Side-chain replacements in a minibinder for a YbjN domain-containing protein

The target is a YbjN domain-containing protein from Henriciella.

Target sequence: MRICMKTRLIALAALALTAPVTSLPATAQFAAMPEAGEESAPQVVDATDPELIARILRNEGFKAELKTLASGAIEIESEYDGTSFWLYFQACTADFTGCEVISFSSGFDFETAQLPDIIGDWNHDRYSKAYLDEDGDPFVEFSVNMKGGVTRENFVDTLHWFTTEMSAFIEQIGWNRDLSGQAQPI

Starting minibinder: MSVIEAALPRAARSKGSRIRRPRPRSFEDMTVDDLEDAMVDLIDEVLTDDEEHQDELDAAYDEIEAALARMTGSDDASSRALERYLRREAARR

The two are predicted to dock like this:
């Protein structure tokens, strides 16, 4: 027997009104993992172990929050100098154990008429790529081939490379002037 | 294009944040938080829709509900989303 969504929602609303809403405490608890396993870990890093990638970020002083995507793949949220960025694990096997690419990405709720030209100049001059999303908002992305592994030092340098690119992108699009001026979207 | 993919730009868009997480390109790229946000927006659309898109909205809601059940191991997605919707509507008064 199929029940229309409006009927289901009305029935749920009636149940919710008769049940008290319980405010659950926010659990920001993070148990710091001991670094003892790192002493025995290989010097080679690849995209198949998002937990290891997260530990590397944390060891470098970056936030690393892992979330599972509907596909089963992992997203890591991080932050540099007050700006959030995300890591995606891509080119994966169907069970998401054999990912080969890590992509760094961040975007900005910021539109100006100059963005197409800025994006063109960026893509001509820089190692990262930039694009405008469906809303016209600029994004910077850096995708890295991890197949076969890289040294931990190479990965750490790549991480700092992206944060340098992101900081430069913020300045080139004029983000800092928008923050100081409280500009309205165009 | 699936009904969920057609709804993604509207349902996944975050308000109030100036730093943009990449928009999920498809259902498969959505987190639990993305799916919960989309479900809240769908509740609003279902309750305010003029019946023109009701079958598409029903299908999208059912797919999101099933995904949340699979990802979280819980069947409370609809009640949680409705609670969030009602809190949002009360705050607008």

Every structure here, and every verdict on whether binding rises, falls or holds, is computed rather than measured.

The first mutant, Y61L in the binder's third helix, leaves predicted binding unchanged. The tyrosine rests against target M5 and L9, whereas leucine finds no lasting contact, and binder V46 also loses touch with M5. These contacts appear dispensable, and the starting design remains the current lead.

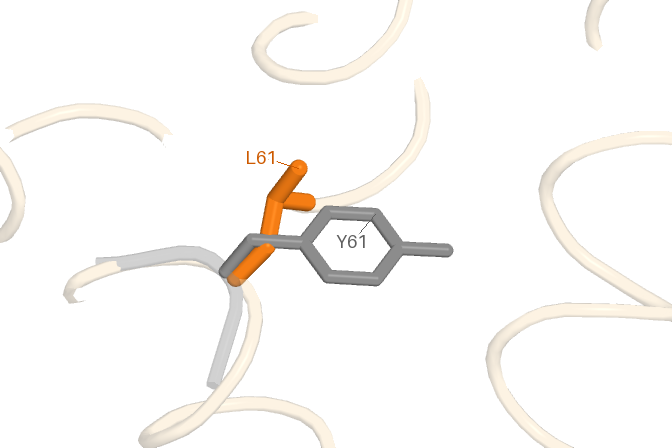
Y61L, with the old side chain in gray laid onto the new pose and the new one in orange; target residues, otherwise blue, are too distant to be drawn. Each close-up shows one of several predicted models, with close polar atoms joined by dashes; only those that persist from model to model count as bonds in the text.

R20K, in the loop after the binder's first helix, outperforms the starting design in silico. Both residues form a backbone hydrogen bond with target G107, lie against G107, F108, D109, D137 and F139, and make salt bridges with D133, D135 and D137. Either positive side chain complements this acidic patch, so their contacts do not explain the preference. The gain may come from nearby, where binder A11 now meets target F139 and binder S14 meets target W86. This mutant becomes the current lead.

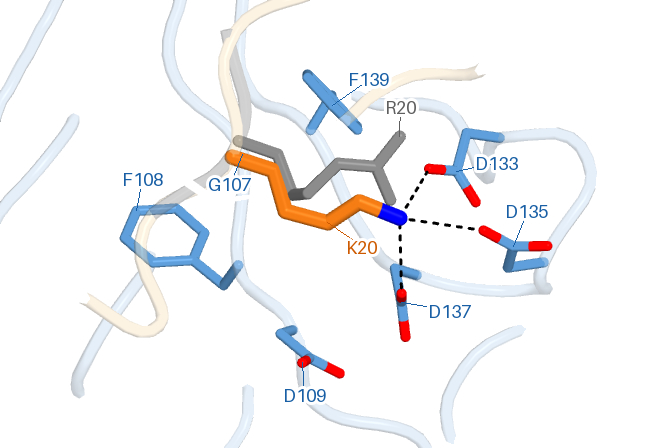
R20K beside target G107, F139 and the aspartates D109, D133, D135 and D137.

With Y61F, predicted binding stays level. Phenylalanine keeps the ring against target M5 and L9, suggesting that the tyrosine hydroxyl adds little. The current lead keeps Y61.

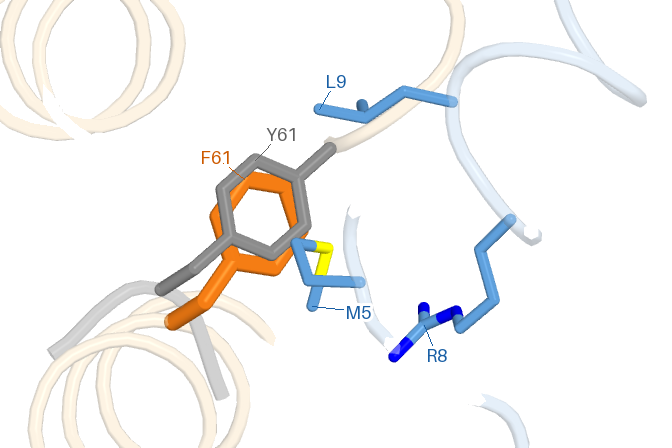
Y61F with target M5, R8 and L9.

Y61M performs about as well as the current lead in silico and is set aside. The flexible methionine reaches target M5 but gives up L9. Together with leucine, it suggests that this position does not need an aromatic ring.

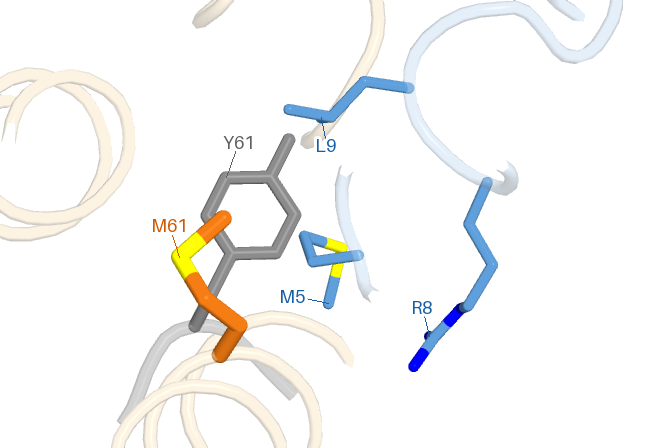
Y61M near target M5, R8 and L9.

D33K reverses a charge in the binder's second helix and makes no appreciable difference to predicted binding. The aspartate pairs with target K67, while lysine has no stable partner. That salt bridge seems to be worth little, as is common on protein surfaces, where water competes for charges. D33 stays.

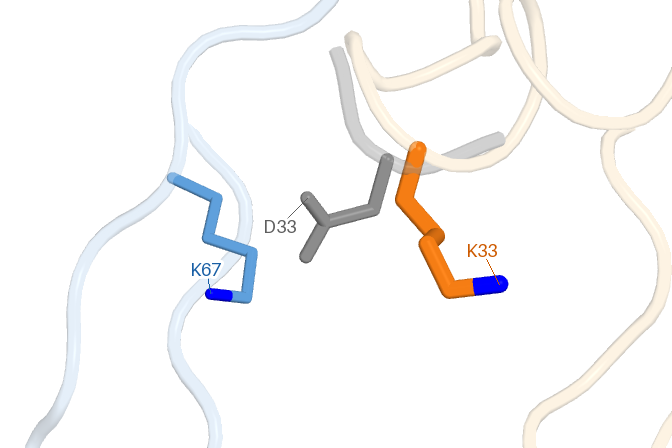
D33K and target K67.

L35R, also in the second helix, sharply reduces predicted binding and is dropped. Leucine only grazes target A70, and the arginine mutant cannot be placed reliably on the target, so there are no new contacts to interpret. One possibility is that the leucine supports the binder's own fold, which a long, charged side chain would disturb.

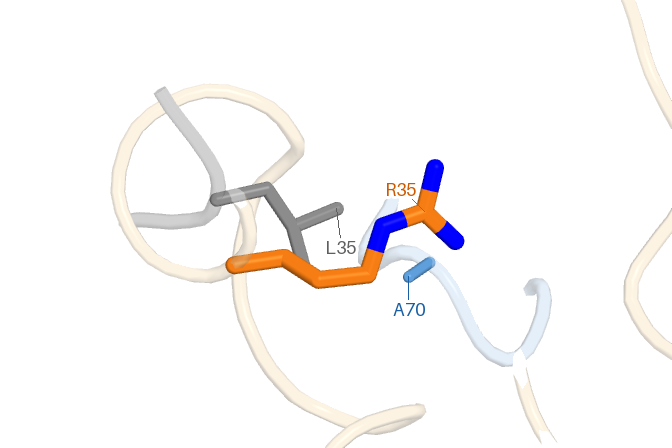
L35R with target A70.

For L57E, in the third helix, the computed result is a tie. Leucine makes only a glancing contact with target M5, and glutamate makes none that persists. There was apparently little to lose here, and the current lead stands.

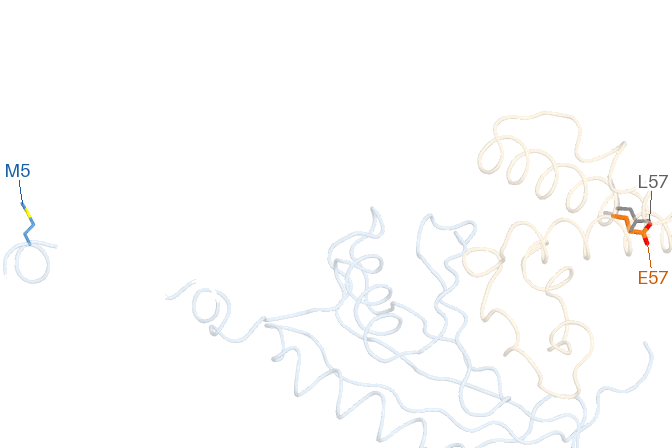
L57E near target M5.

K20V underperforms the current lead in silico. Valine preserves the backbone hydrogen bond with target G107 and still touches F108, D109 and F139, but a short, neutral side chain cannot form the salt bridges to D133, D135 and D137. The contacts made by binder A11 and S14 disappear too. The missing charge is a likely cause, and K20 is retained.

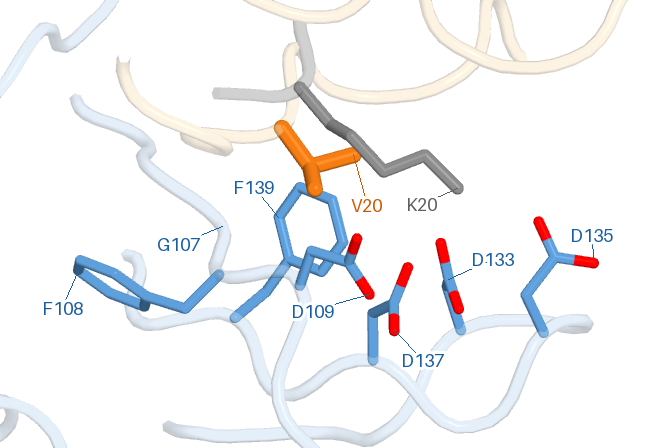
K20V among target G107, F108, D133, D135, D137 and F139.

S14L, in the same binder loop, has a neutral effect on predicted binding. Leucine leans on target W86 just as serine does, while binder I19 slips away from target T83. The larger hydrophobic side chain brings no net benefit and is not adopted.

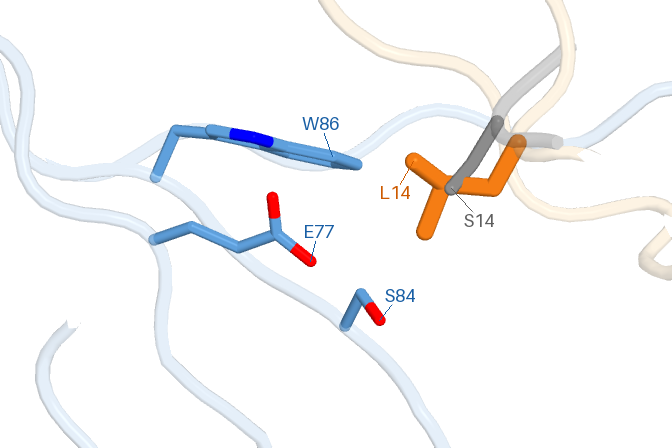
S14L with target E77, S84 and W86.

P9R, in the binder's first helix, improves predicted binding. Proline has no consistent contact with the target, whereas arginine lies against target D135 and forms a salt bridge with it. The surroundings rearrange as well: binder R13 gains salt bridges to target D135 and D137, and binder P22 meets target S105, while binder R10 loses its bridge to D135 and binder A11 and S14 lose their contacts. Another positive charge facing the acidic patch plausibly drives the gain, although removing a proline may also alter the helix. P9R joins R20K in the current lead.

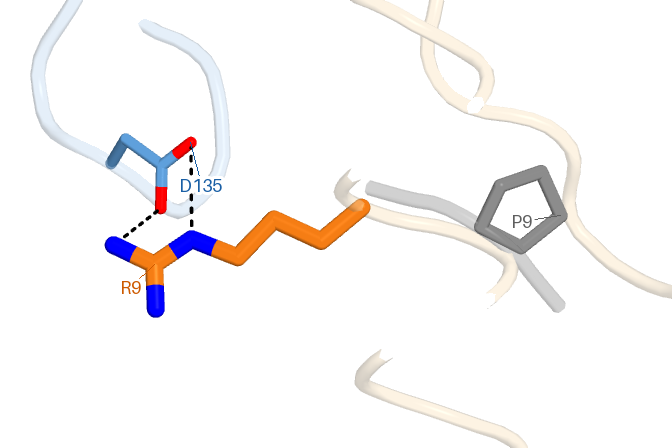
P9R beside target D135.

S78L, in the fourth helix, matches the current lead in silico. Serine scarcely reaches target R8 and L12, while leucine settles against both and against L9. Binder L42, D58 and Y61 pick up contacts with target M5, C4 and R8, respectively. In exchange, binder D62 and E65 lose their salt bridges to R8, and binder L82 leaves target L12. The gains and losses may cancel, and S78 stays.

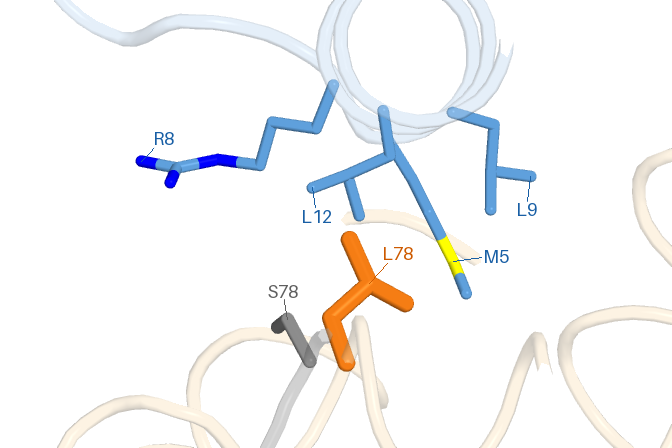
S78L with target M5, R8, L9 and L12.

With D58I, in the third helix, predicted binding is greatly reduced. In the current lead, the aspartate accepts a hydrogen bond from the backbone of target M5, while isoleucine can only rest against that residue. Binder R9 also stops packing against target D135, and binder Q54 against target K6, though binder K20 gains contact with target F108. The lost hydrogen bond may contribute, but it is not present in every model with D58, so it is at best a partial explanation. The aspartate is kept.

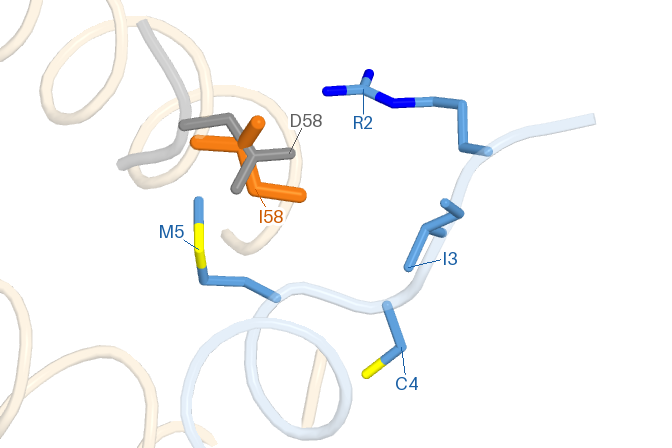
D58I next to target R2, I3, C4 and M5.

A67I, further along that helix, outperforms the current lead in silico. Both alanine and isoleucine merely brush target A70, and the other changes are losses: binder R13 with target D135, binder I19 with target T83, and binder M71 with target L69. The contacts do not account for the improvement, though the larger side chain might fill space within the binder. A67I is carried forward with P9R and R20K.

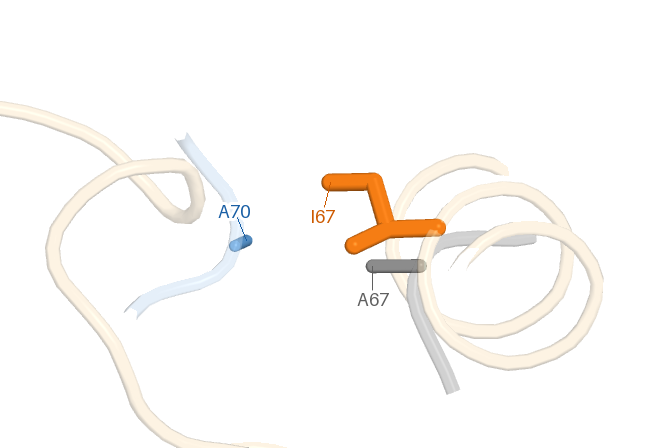
A67I near target A70.

R18K, back in the long binder loop, leaves predicted binding about where it was. Lysine keeps the backbone-to-backbone hydrogen bond with target D109 and the contact with W175, but lacks arginine's other contacts with D109 and its salt bridge to D178. Binder R13 meanwhile trades packing against target D109 for a bridge to D135. The features shared by both residues are probably the ones that count, and R18 remains.

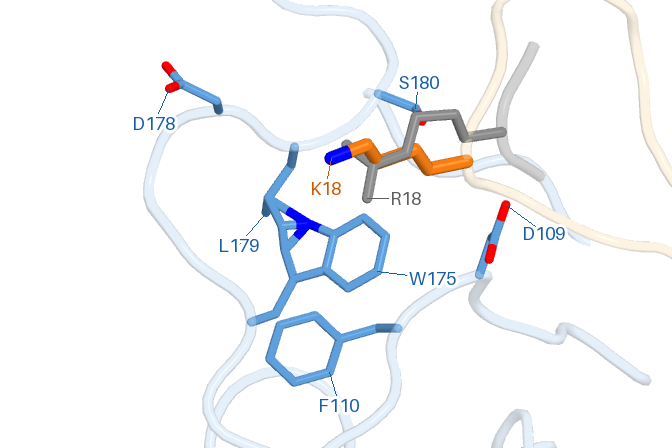
R18K with target D109, F110, W175 and D178.

R13M, in the same loop, comes out even in silico and is not kept. Methionine still touches target D109 but cannot form arginine's salt bridge with it. Binder I19 and K20 gain contacts with target T83 and F108, respectively, which may make up for the missing charge.

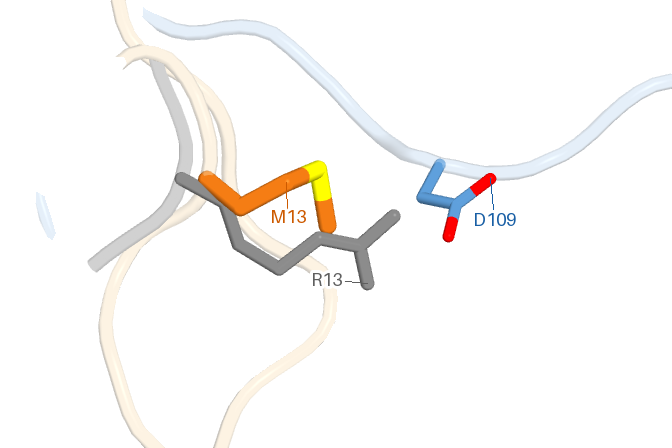
R13M beside target D109.

K20D underperforms in silico by a wide margin. The backbone hydrogen bond with target G107 survives, but the lysine's salt bridges vanish and a negative charge now sits close to target D109, D133 and D137. Binder R13, R18 and P22 also lose contacts with target D109, D178 and S105, respectively. Repulsion would explain why reversing the charge costs more than removing it with valine. The current lead keeps its lysine.

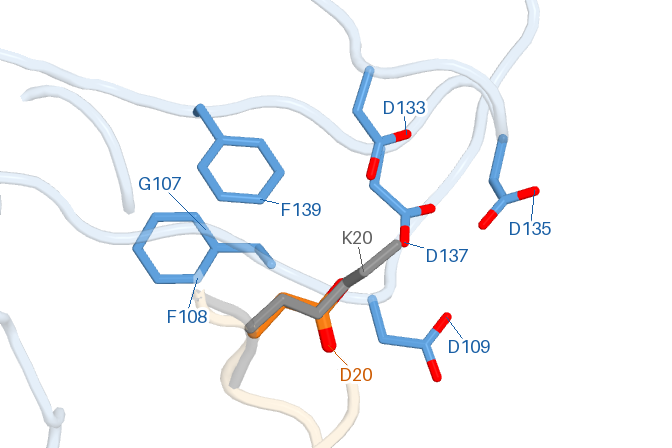
K20D among target G107, D109, D133, D135, D137 and F139.

After A59I, in the third helix, predicted binding is unchanged. Alanine lies just within reach of target R2, and isoleucine makes no dependable contact despite its size. The position seems peripheral, and A59 stays.

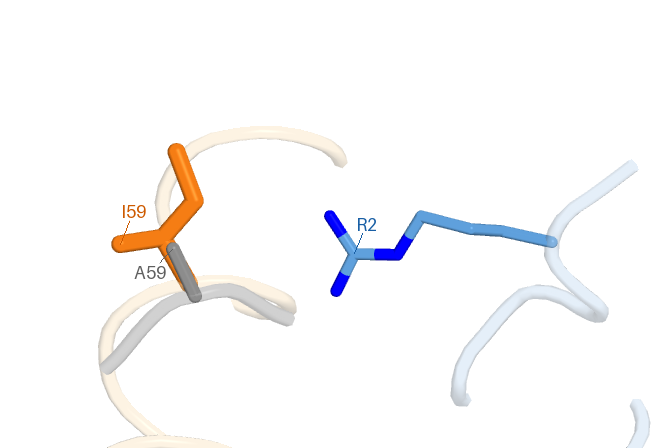
A59I and target R2.

R70K, also in the third helix, is on a par with the current lead in silico. Arginine donates a hydrogen bond to the backbone of target A70, while lysine does not engage the target steadily. That bond appears optional, and the replacement is not adopted.

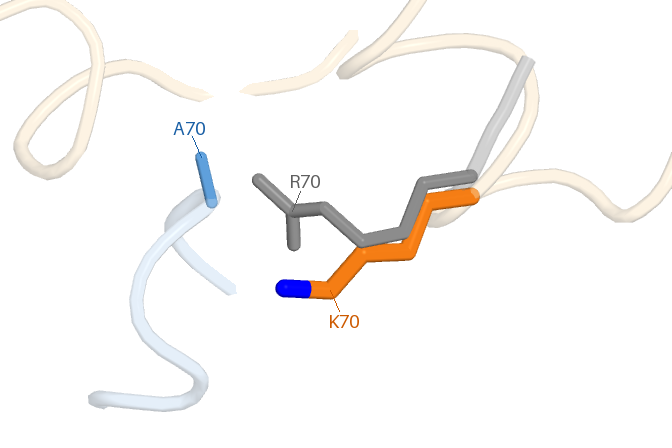
R70K near target A70.

The best design in the series carries P9R+R20K+A67I. It far outperforms the starting design in silico, and its interface is predicted with confidence.

Final sequence: MSVIEAALRRAARSKGSRIKRPRPRSFEDMTVDDLEDAMVDLIDEVLTDDEEHQDELDAAYDEIEAILARMTGSDDASSRALERYLRREAARR

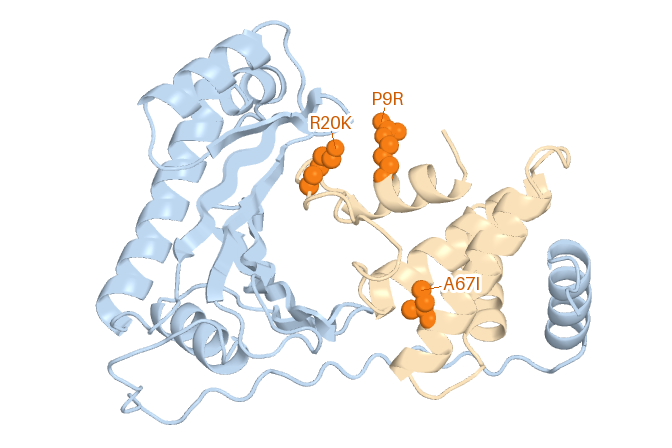
The whole final complex, with the target in pale blue, the binder in pale orange and the side chains of P9R+R20K+A67I as orange spheres.

Above all, the predictions favor a binder that brings positive charge to the target's acidic patch at D133, D135 and D137. Lysine is the best residue tried at binder position 20, and arginine at position 9 adds a salt bridge to the same patch. In the model, the binder loop is held by backbone hydrogen bonds from positions 18 and 20 to target D109 and G107. Binder I19 provides a hydrophobic side chain for target W86, F108 and W175, binder P22 fits against target Y88 and F139, and binder R21 and R23 pair with target E75 and D135, although none of these four positions was varied.

In the binder's helices, the predictions favor leucine at 35, aspartate at 58 and isoleucine at 67, for reasons the contacts do not fully reveal. Hydrophobic residues at binder positions 43, 46, 61 and 82 cover the target helix from M5 to A13, with position 61 accepting several such side chains. The replacements tried at binder positions 13, 14, 18, 33, 57, 59, 70 and 78 make little computed difference. The changes to avoid, according to the predictions, are removing or especially reversing the charge at 20, placing arginine at 35, and exchanging the aspartate at 58 for isoleucine.